Mutations in a minibinder designed against the methyltransferase RsmD

The binder covers a surface made of a short stretch of helix, several loops and parts of two strands on the 16S rRNA (guanine(966)-N(2))-methyltransferase RsmD from Acidaminobacter. The binder has 87 residues and faces this surface with three strands and a helix. All structures and outcomes here come from computer prediction, and none is an experimental measurement.

Target sequence: MRVIAGSKRGLKLEALEGLETRPTTDRVKEALFNLIQFEIQGSKVLDLFGGSGALGIESLSRGAEHVVFVDQSRASARVIARNLERAKFQDAAKILTQDWMAALSQLENSEFDLVFVDPPYNAALETLVLEKLDLFNLLSEDAIVVIEHPASRALPETVSGYSFLKSRHYGITALSLYRRHMNDNSNLPG

Starting binder sequence: GEKMKKYYVRLVYEKNGKRYRVRVIIDATNVDDDDLALFRDAFEEYKDEAIEEGKSIEEIVDEILKFALEERGKIDYRFRLEIKELK

Backbone model:
């Protein structure tokens, strides 16, 4: 797989062993980053369930300020670290080799602008992750949360503290986007 | 009438050795992704020169929105800024 755009466009990334047969395609990644293209510059990014680091590294290539990667797998953490070194992004990233809940507790009061959530397929963690991001005060005002999930499982459009933005289907995979809102006066009188 | 929509563009700039991010919030009736991309790209090209000339970030955003939108006939919009220092 490769970095699609930005300062590291075309850089080849190492895939996590045993997962190279089911990657998020370059087309799905390109479509995702088109959806969020205006939110990336200067952003603080959390790549929760980081895998090979593809989404977080793409964010850095496109101008994100900093990425925290979380994955409890040591194998994933090593792949992420090697890919960060190849991209020369080590100084803009942090890797937490921890369970996602423990990592969120450790990150309390961080102000992430963009969060990628790709939990294990069989877990119904999507709304729990949204709740815990809010509980630990991890999101900046108007942050975007991107959830990758099976297309067969629709996610709720009503989640306290979030506005549902959209859902997009790419075969058996879906992306659902939520915006965190706190003191949002986005509908100003004309 | 046409319904106002909100658009968000996140940008970065440096002033006096400090780095800032600005979120530009645009209420408009006739704006698309090509317009927003033109605005973002023009801001990135122009920002450092305009800051050195002493312009405020609001003045810079206003001038570039005029270029990206009004000069192309898209005059029904307003904007506001949310600024935060990057540490």
């Amino acid at each position: 797989m490769r970095v699609i755009a930005g300062s590291k466009r075309g850089l080849k990334l190492e895939a996590l062993e045993g997962l190279e047969t089911r990657p998020t395609t370059d087309r799905v990644k390109e479509a995702l980053f088109n959806l969020i293209q205006f939110e990336i510059q200067g952003s603080k990014v959390l790549d929760l369930f980081g895998g090979s680091g593809a989404l977080g590294i793409e964010s850095l290539s496109r101008g994100a300020e900093h990425v925290v990667f979380v994955d409890q797998s040591r194998a994933s953490a090593r792949v992420i670290a090697r890919n960060l070194e190849r991209a020369k992004f080590q100084d803009a990233a942090k890797i937490l080799t921890q369970d996602w809940m423990a990592a969120l507790s450790q990150l309390e009061n961080s102000e992430f602008d963009l969060v990628f959530v790709d939990p294990p397929y069989n877990a119904a963690l999507e709304t729990l992750v949204l709740e815990k991001l809010d509980l630990f005060n991890l999101l900046s005002e108007d942050a975007i949360v991107v959830i990758e999930h099976p297309a067969s499982r629709a996610l709720p459009e009503t989640v306290s503290g979030y506005s549902f933005l959209k859902s997009r289907h790419y075969g058996i995979t879906a992306l659902s986007l939520y915006r965190r809102h706190m003191n949002d006066n986005s509908n100003l009188p004309g | 009438g046409e319904k106002m929509k909100k658009y968000y563009v996140r940008l970065v700039y440096e002033k006096n050795g400090k780095r800032y991010r600005v979120r530009v919030i645009i209420d408009a009736t006739n704006v698309d992704d090509d317009d927003l991309a033109l605005f973002r790209d023009a801001f990135e090209e122009y920002k450092d020169e305009a800051i050195e000339e002493g312009k405020s970030i609001e003045e810079i955003v206003d001038e570039i929105l005029k270029f990206a939108l009004e000069e192309r006939g898209k005059i029904d919009y307003r904007f506001r800024l949310e600024i935060k220092e990057l540490k």

Each variant is built on the current lead, initially the starting design, and compared with it. Mutations are always in the binder and are carried forward only where stated.

I75L leaves predicted binding about the same. The position lies in a binder loop, where neither of these similar hydrophobic side chains makes lasting contact with the target.

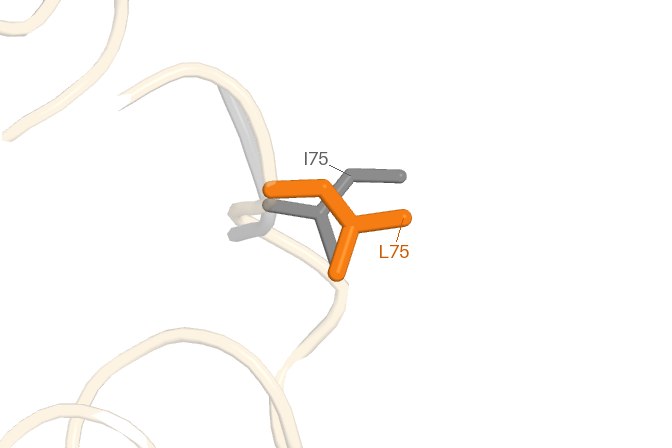
I75L, with no target residue near enough to draw; in the close-ups the old side chain is gray, the new one orange and target residues blue. Dashes in these pictures mark polar contacts in a single prediction; a bond that most other predictions lack is treated as absent in the text.

K6S scores level with the current lead. It removes a positive charge from the first strand, but neither the lysine nor the serine engages the target consistently.

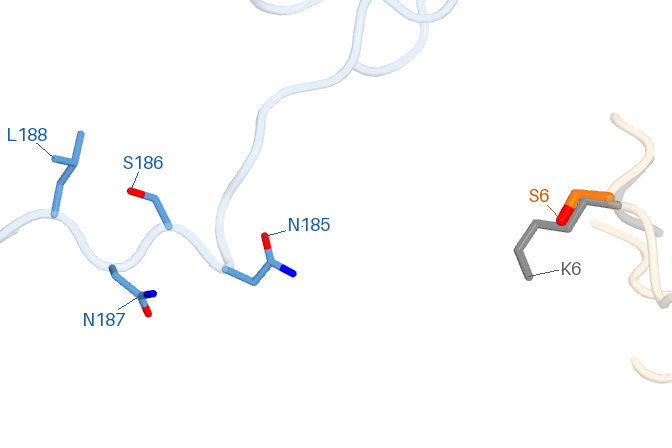
K6S with target residues N185, S186, N187 and L188.

For D27S, the predicted effect is neutral. This second-strand position has no stable partner on the target before or after, which probably explains why its negative charge is dispensable.

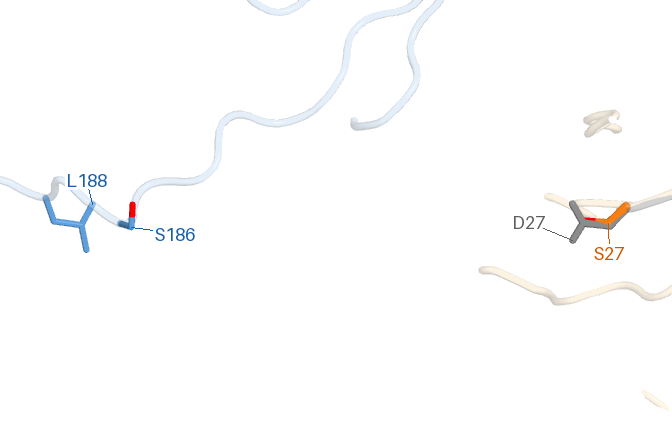
D27S with target residues S186 and L188.

R40Q is expected to reduce affinity. From the binder's first helix, R40 hydrogen bonds to target Q37, whereas glutamine only grazes target F38 and Q41. Glutamine can also form hydrogen bonds, so the loss may reflect its shorter reach or its lack of charge.

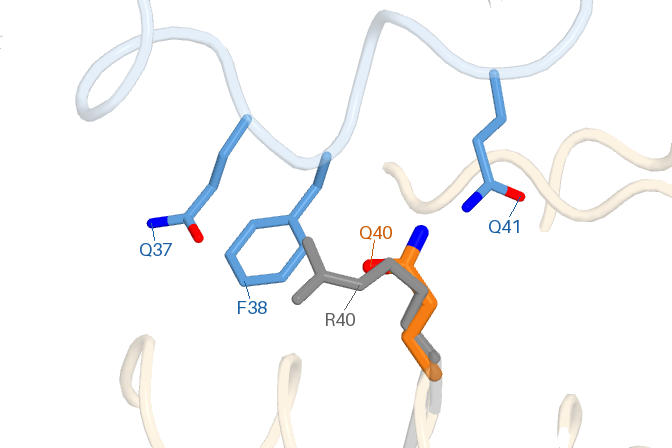
R40Q with target residues Q37, F38 and Q41.

D33K makes no appreciable difference to predicted binding. Both side chains rest against target F38 from the first helix, suggesting that this contact is indifferent to the sign of the charge. Binder Y8 also gains contact with target D142, and binder R40 with F38, without a net benefit.

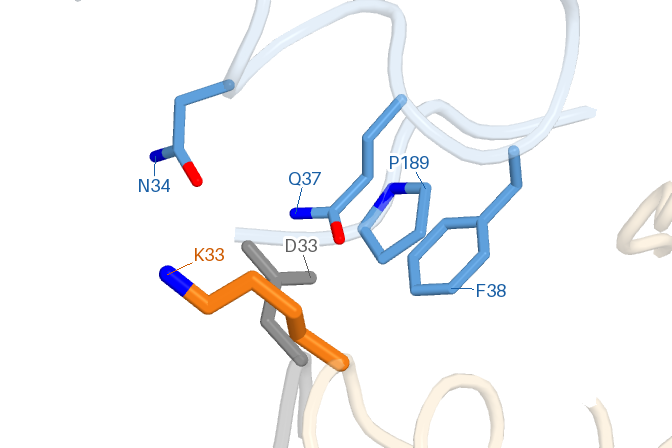
D33K with target residues N34, Q37, F38 and P189.

E44D scores about the same as the current lead. In the first helix, the glutamate brushes target Q41 and the shorter aspartate hydrogen bonds to it. The added Y8 and R40 contacts appear here too. An extra hydrogen bond need not help, perhaps because polar groups must give up water to form it.

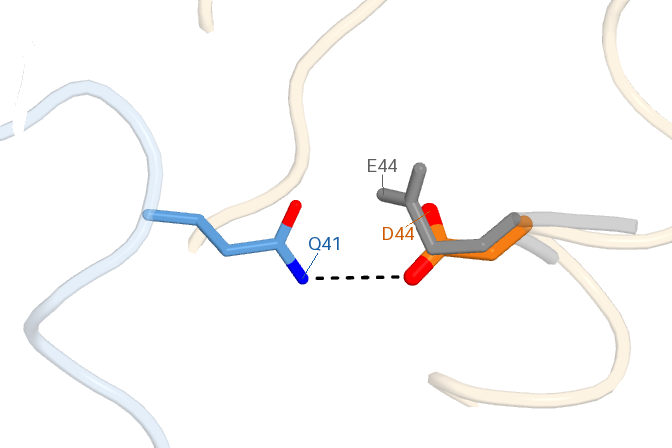
E44D with target residue Q41.

R40L with R80E gives a poorer predicted binder. Leucine cannot supply the hydrogen bond to target Q37 and makes only glancing contact with Q37 and F38. Position 80, in the third strand, has no persistent target contact in either form. The change at 40 is the likelier cause, although this variant does not separate the two.

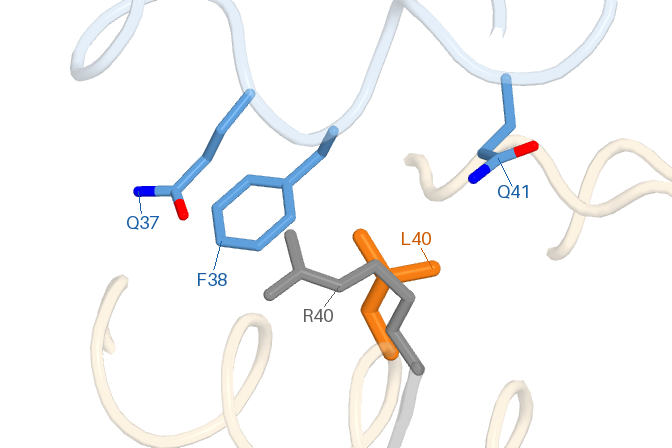
R40L with target residues Q37, F38 and Q41.

R40Y scores far below the current lead. The arginine's hydrogen bond to target Q37 has no known replacement, because the model cannot place this variant reliably. Taken with glutamine and leucine, the result suggests that the site suits a long, flexible, positive side chain, for which a rigid aromatic ring is a poor substitute.

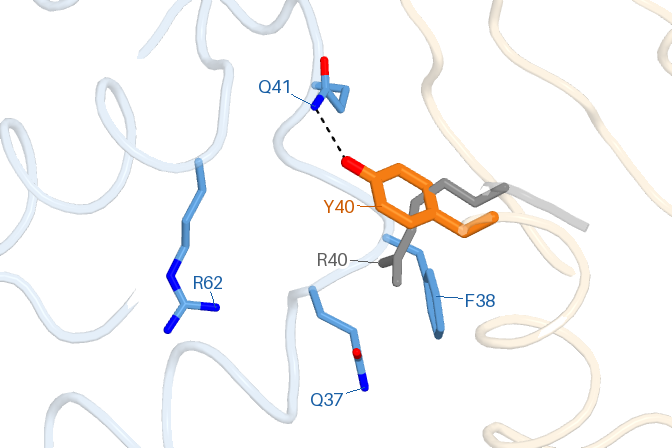
R40Y with target residues Q37, F38, Q41 and R62.

R23E is far less likely to bind, by the model. On the second strand, R23 lies against target D142, forms a salt bridge with it and hydrogen bonds to the backbone of E141, though it also sits near the positive target R179. The variant has no dependable predicted binding mode. Glutamate would face two acidic residues, and that repulsion plausibly outweighs any attraction to R179.

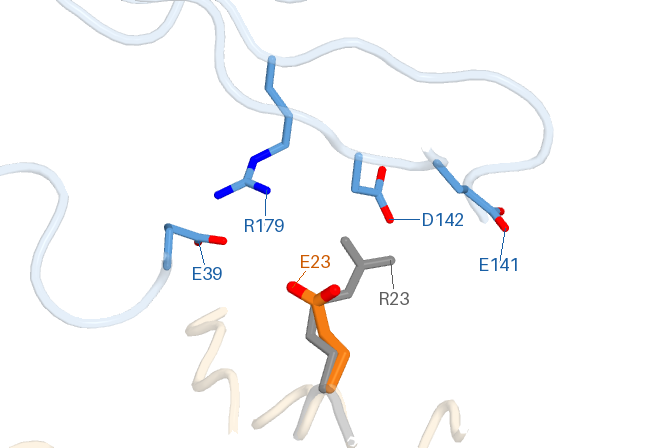
R23E, with the variant laid onto the earlier design's pose, and target residues E39, E141, D142 and R179.

K5E with R21Q is expected to enhance affinity. Position 5, in the first strand, makes no regular target contact either way. On the second strand, position 21 trades a salt bridge with target D113 for a hydrogen bond to the backbone of G42. Binder R10, which also pairs with D113, gains contact with target S43, while Y8 reaches D142 and R40 reaches F38. A neutral amide may relieve crowding between the two arginines, but neither mutation can be credited alone. Both enter the current lead.

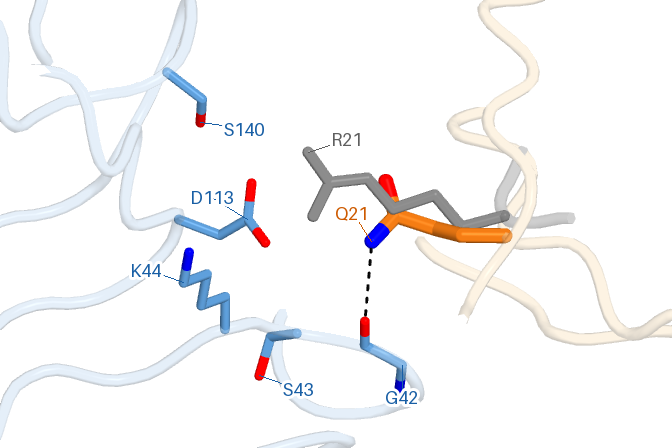
R21Q with target residues G42, S43, K44, D113 and S140.

The predicted effect of L36Y is strongly negative. Both residues touch target F38 from the first helix, but binder R23 loses its hydrogen bond to the backbone of target E141. The bulkier, more polar tyrosine may disturb the fit around F38, though the contacts alone do not explain so large a drop.

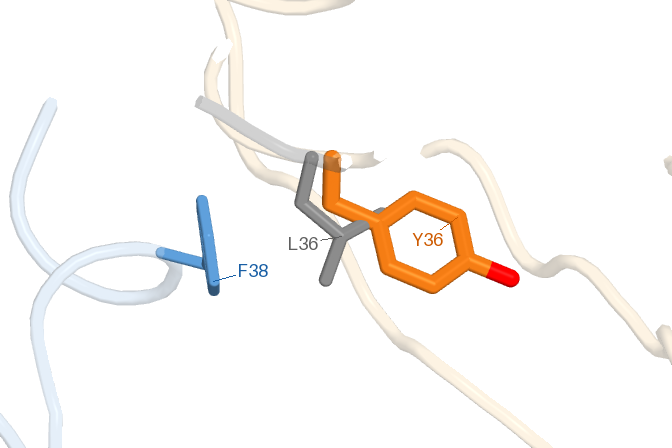
L36Y with target residue F38.

A37P scores below the current lead. Proline keeps the alanine's contact with target F38, and binder V9 gains one, but binder D33 loses its own and R23 loses its bond to the target E141 backbone. Proline lacks the amide hydrogen that a helix needs, so it may distort the first helix where it meets F38.

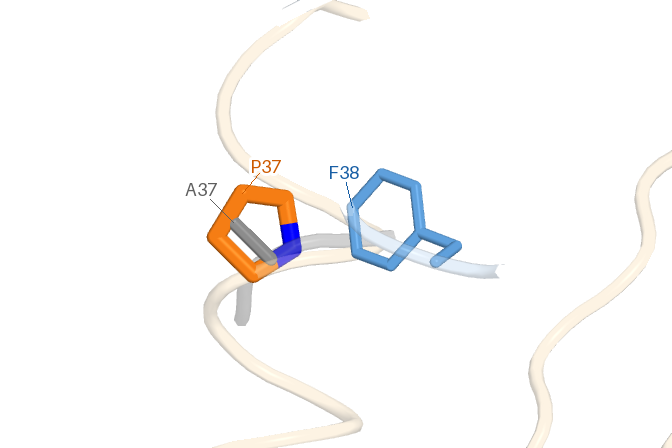
A37P with target residue F38.

R10K with L86E is a much poorer predicted binder. In the current lead, first-strand R10 forms salt bridges with target E39 and D113, hydrogen bonds to the E39 backbone, touches Q41 and S43, and pairs its own backbone with that of F38. L86, in the binder's terminal loop, leans on target E65. The variant's placement is too uncertain to assign contacts. Lysine offers fewer hydrogen-bonding groups than arginine, and E86 could repel E65; either or both may be responsible.

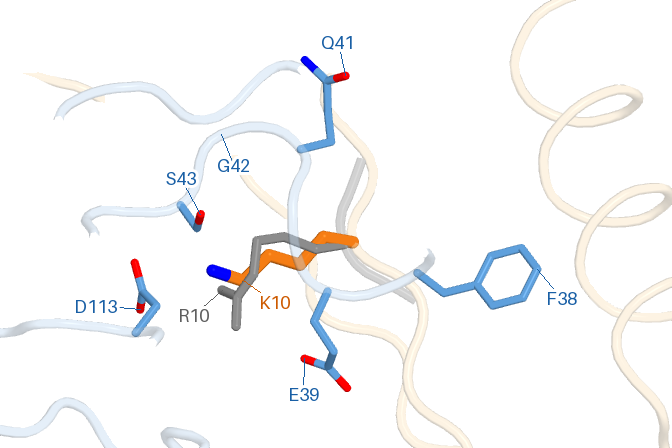
R10K with target residues F38, E39, Q41, G42, S43 and D113.

L81A is more likely to bind, by the model. Neither side chain at this third-strand position holds a contact with the target. Elsewhere, binder V9 gains contact with target F38 and Q21 bonds to the Q41 backbone, while R10 loses contact with Q41 and S43 and R23 loses its bond to the E141 backbone. These mixed changes give no clear explanation, though a smaller residue might let the sheet settle differently. L81A joins the current lead.

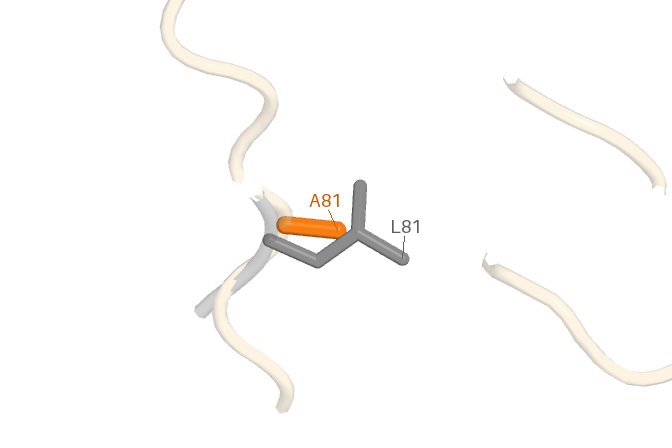
L81A, with no target residue near enough to draw.

For R10K with Q21R, the predicted effect is negative. K10 keeps the backbone pairing with target F38 and the salt bridges with E39 and D113, but loses the hydrogen bond to the E39 backbone and the close fit against D113. R21 regains its D113 salt bridge at the cost of bonds to the target Q41 and G42 backbone, and binder K84 loses a salt bridge with D113. Positive charge alone seems insufficient here, although the two mutations' effects cannot be separated.

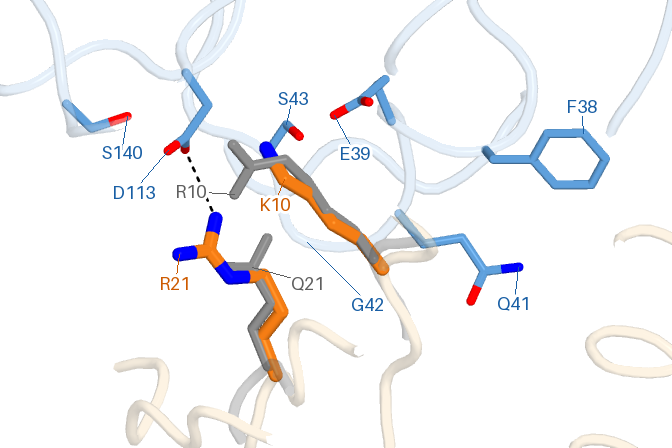
R10K and Q21R with target residues F38, E39, Q41, G42, S43, D113 and S140.

E82K scores above the current lead. On the third strand, E82 sits close to the like-charged target E141, whereas K82 forms a salt bridge with it. Turning repulsion into attraction is the likely source of the gain. Binder R10 also recovers contact with target Q41 and S43, and Q21 exchanges its bond to the Q41 backbone for one to D113. E82K is carried forward.

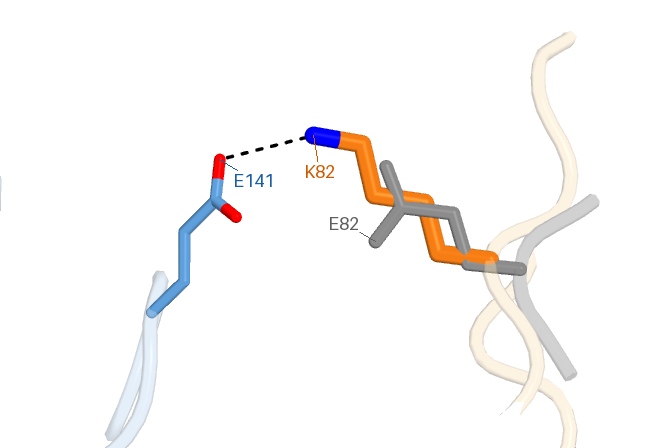
E82K with target residue E141.

D27I has little or no predicted effect. Like aspartate and serine, isoleucine forms no sustained target contact from this second-strand position, which appears to tolerate quite different chemistry.

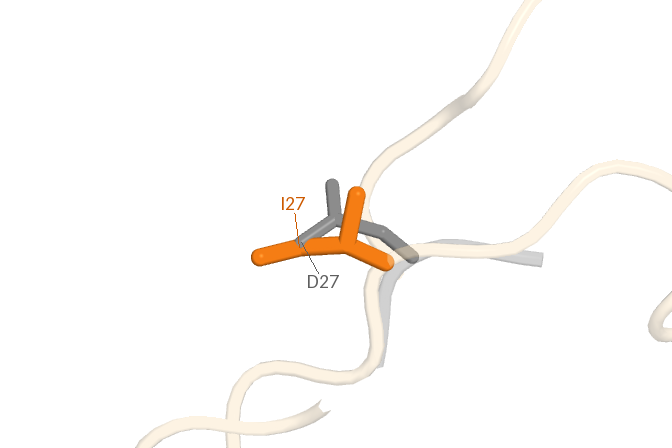
D27I, with no target residue near enough to draw.

L11A with A37H scores on a par with the current lead. First-strand position 11 only skims target Q41 in either form. In the helix, H37 keeps the contact with target F38 and adds a hydrogen bond to target Q37. Binder Q21 bonds to target S43 and the Q41 backbone in place of D113, and R10 loses contact with Q41 and S43. The gains and losses may cancel, and neither mutation is retained.

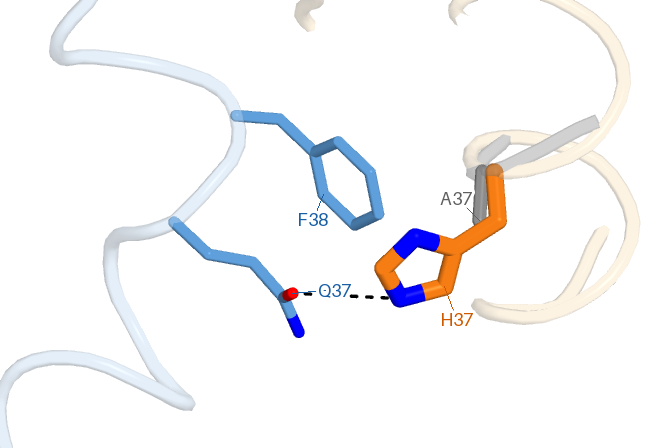
A37H with target residues Q37 and F38.

The best design overall carries K5E, R21Q, L81A and E82K. It scores far above the starting design, and its interface is predicted with confidence.

Final binder sequence: GEKMEKYYVRLVYEKNGKRYQVRVIIDATNVDDDDLALFRDAFEEYKDEAIEEGKSIEEIVDEILKFALEERGKIDYRFRAKIKELK

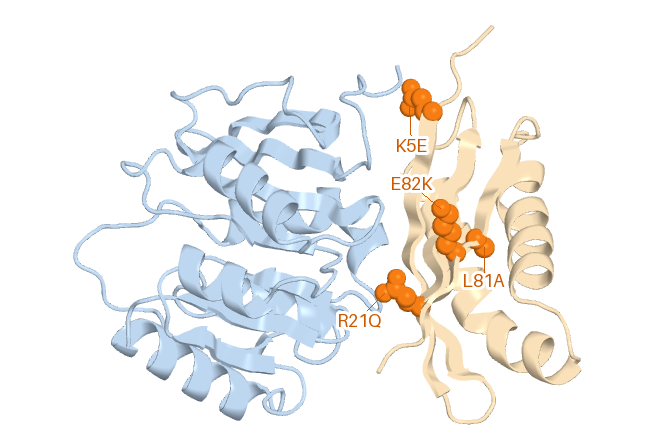
The whole final complex, with the target pale blue, the binder pale orange and the side chains that differ from the start as orange spheres.

The predictions favor a binder that meets this target's acidic residues with well-placed positive side chains. Binder R23 pairs with target E141 and D142, K82 with E141, K84 with E111 and R19 with E65. The evidence is clearest at 23 and 82, where glutamate is disfavored. Arginine at 10 bridges target E39 and D113, and both variants containing lysine there score lower, though each has a second mutation. Beside it, the preferred designs have a neutral glutamine at 21 that bonds to the target G42 backbone.

Target F38 is the hydrophobic center of the site, paired with the binder's backbone at 10 and surrounded by helix positions 33, 36, 37 and 40. The predictions favor leucine at 36 and arginine at 40, while 33 accepts either charge and 37 accepts alanine or, alongside L11A, histidine. Alanine is preferred to leucine at 81 for reasons the contacts leave open. The changes to avoid are tyrosine at 36, proline at 37, the uncharged replacements tried at 40, and acidic side chains facing target E141 and D142.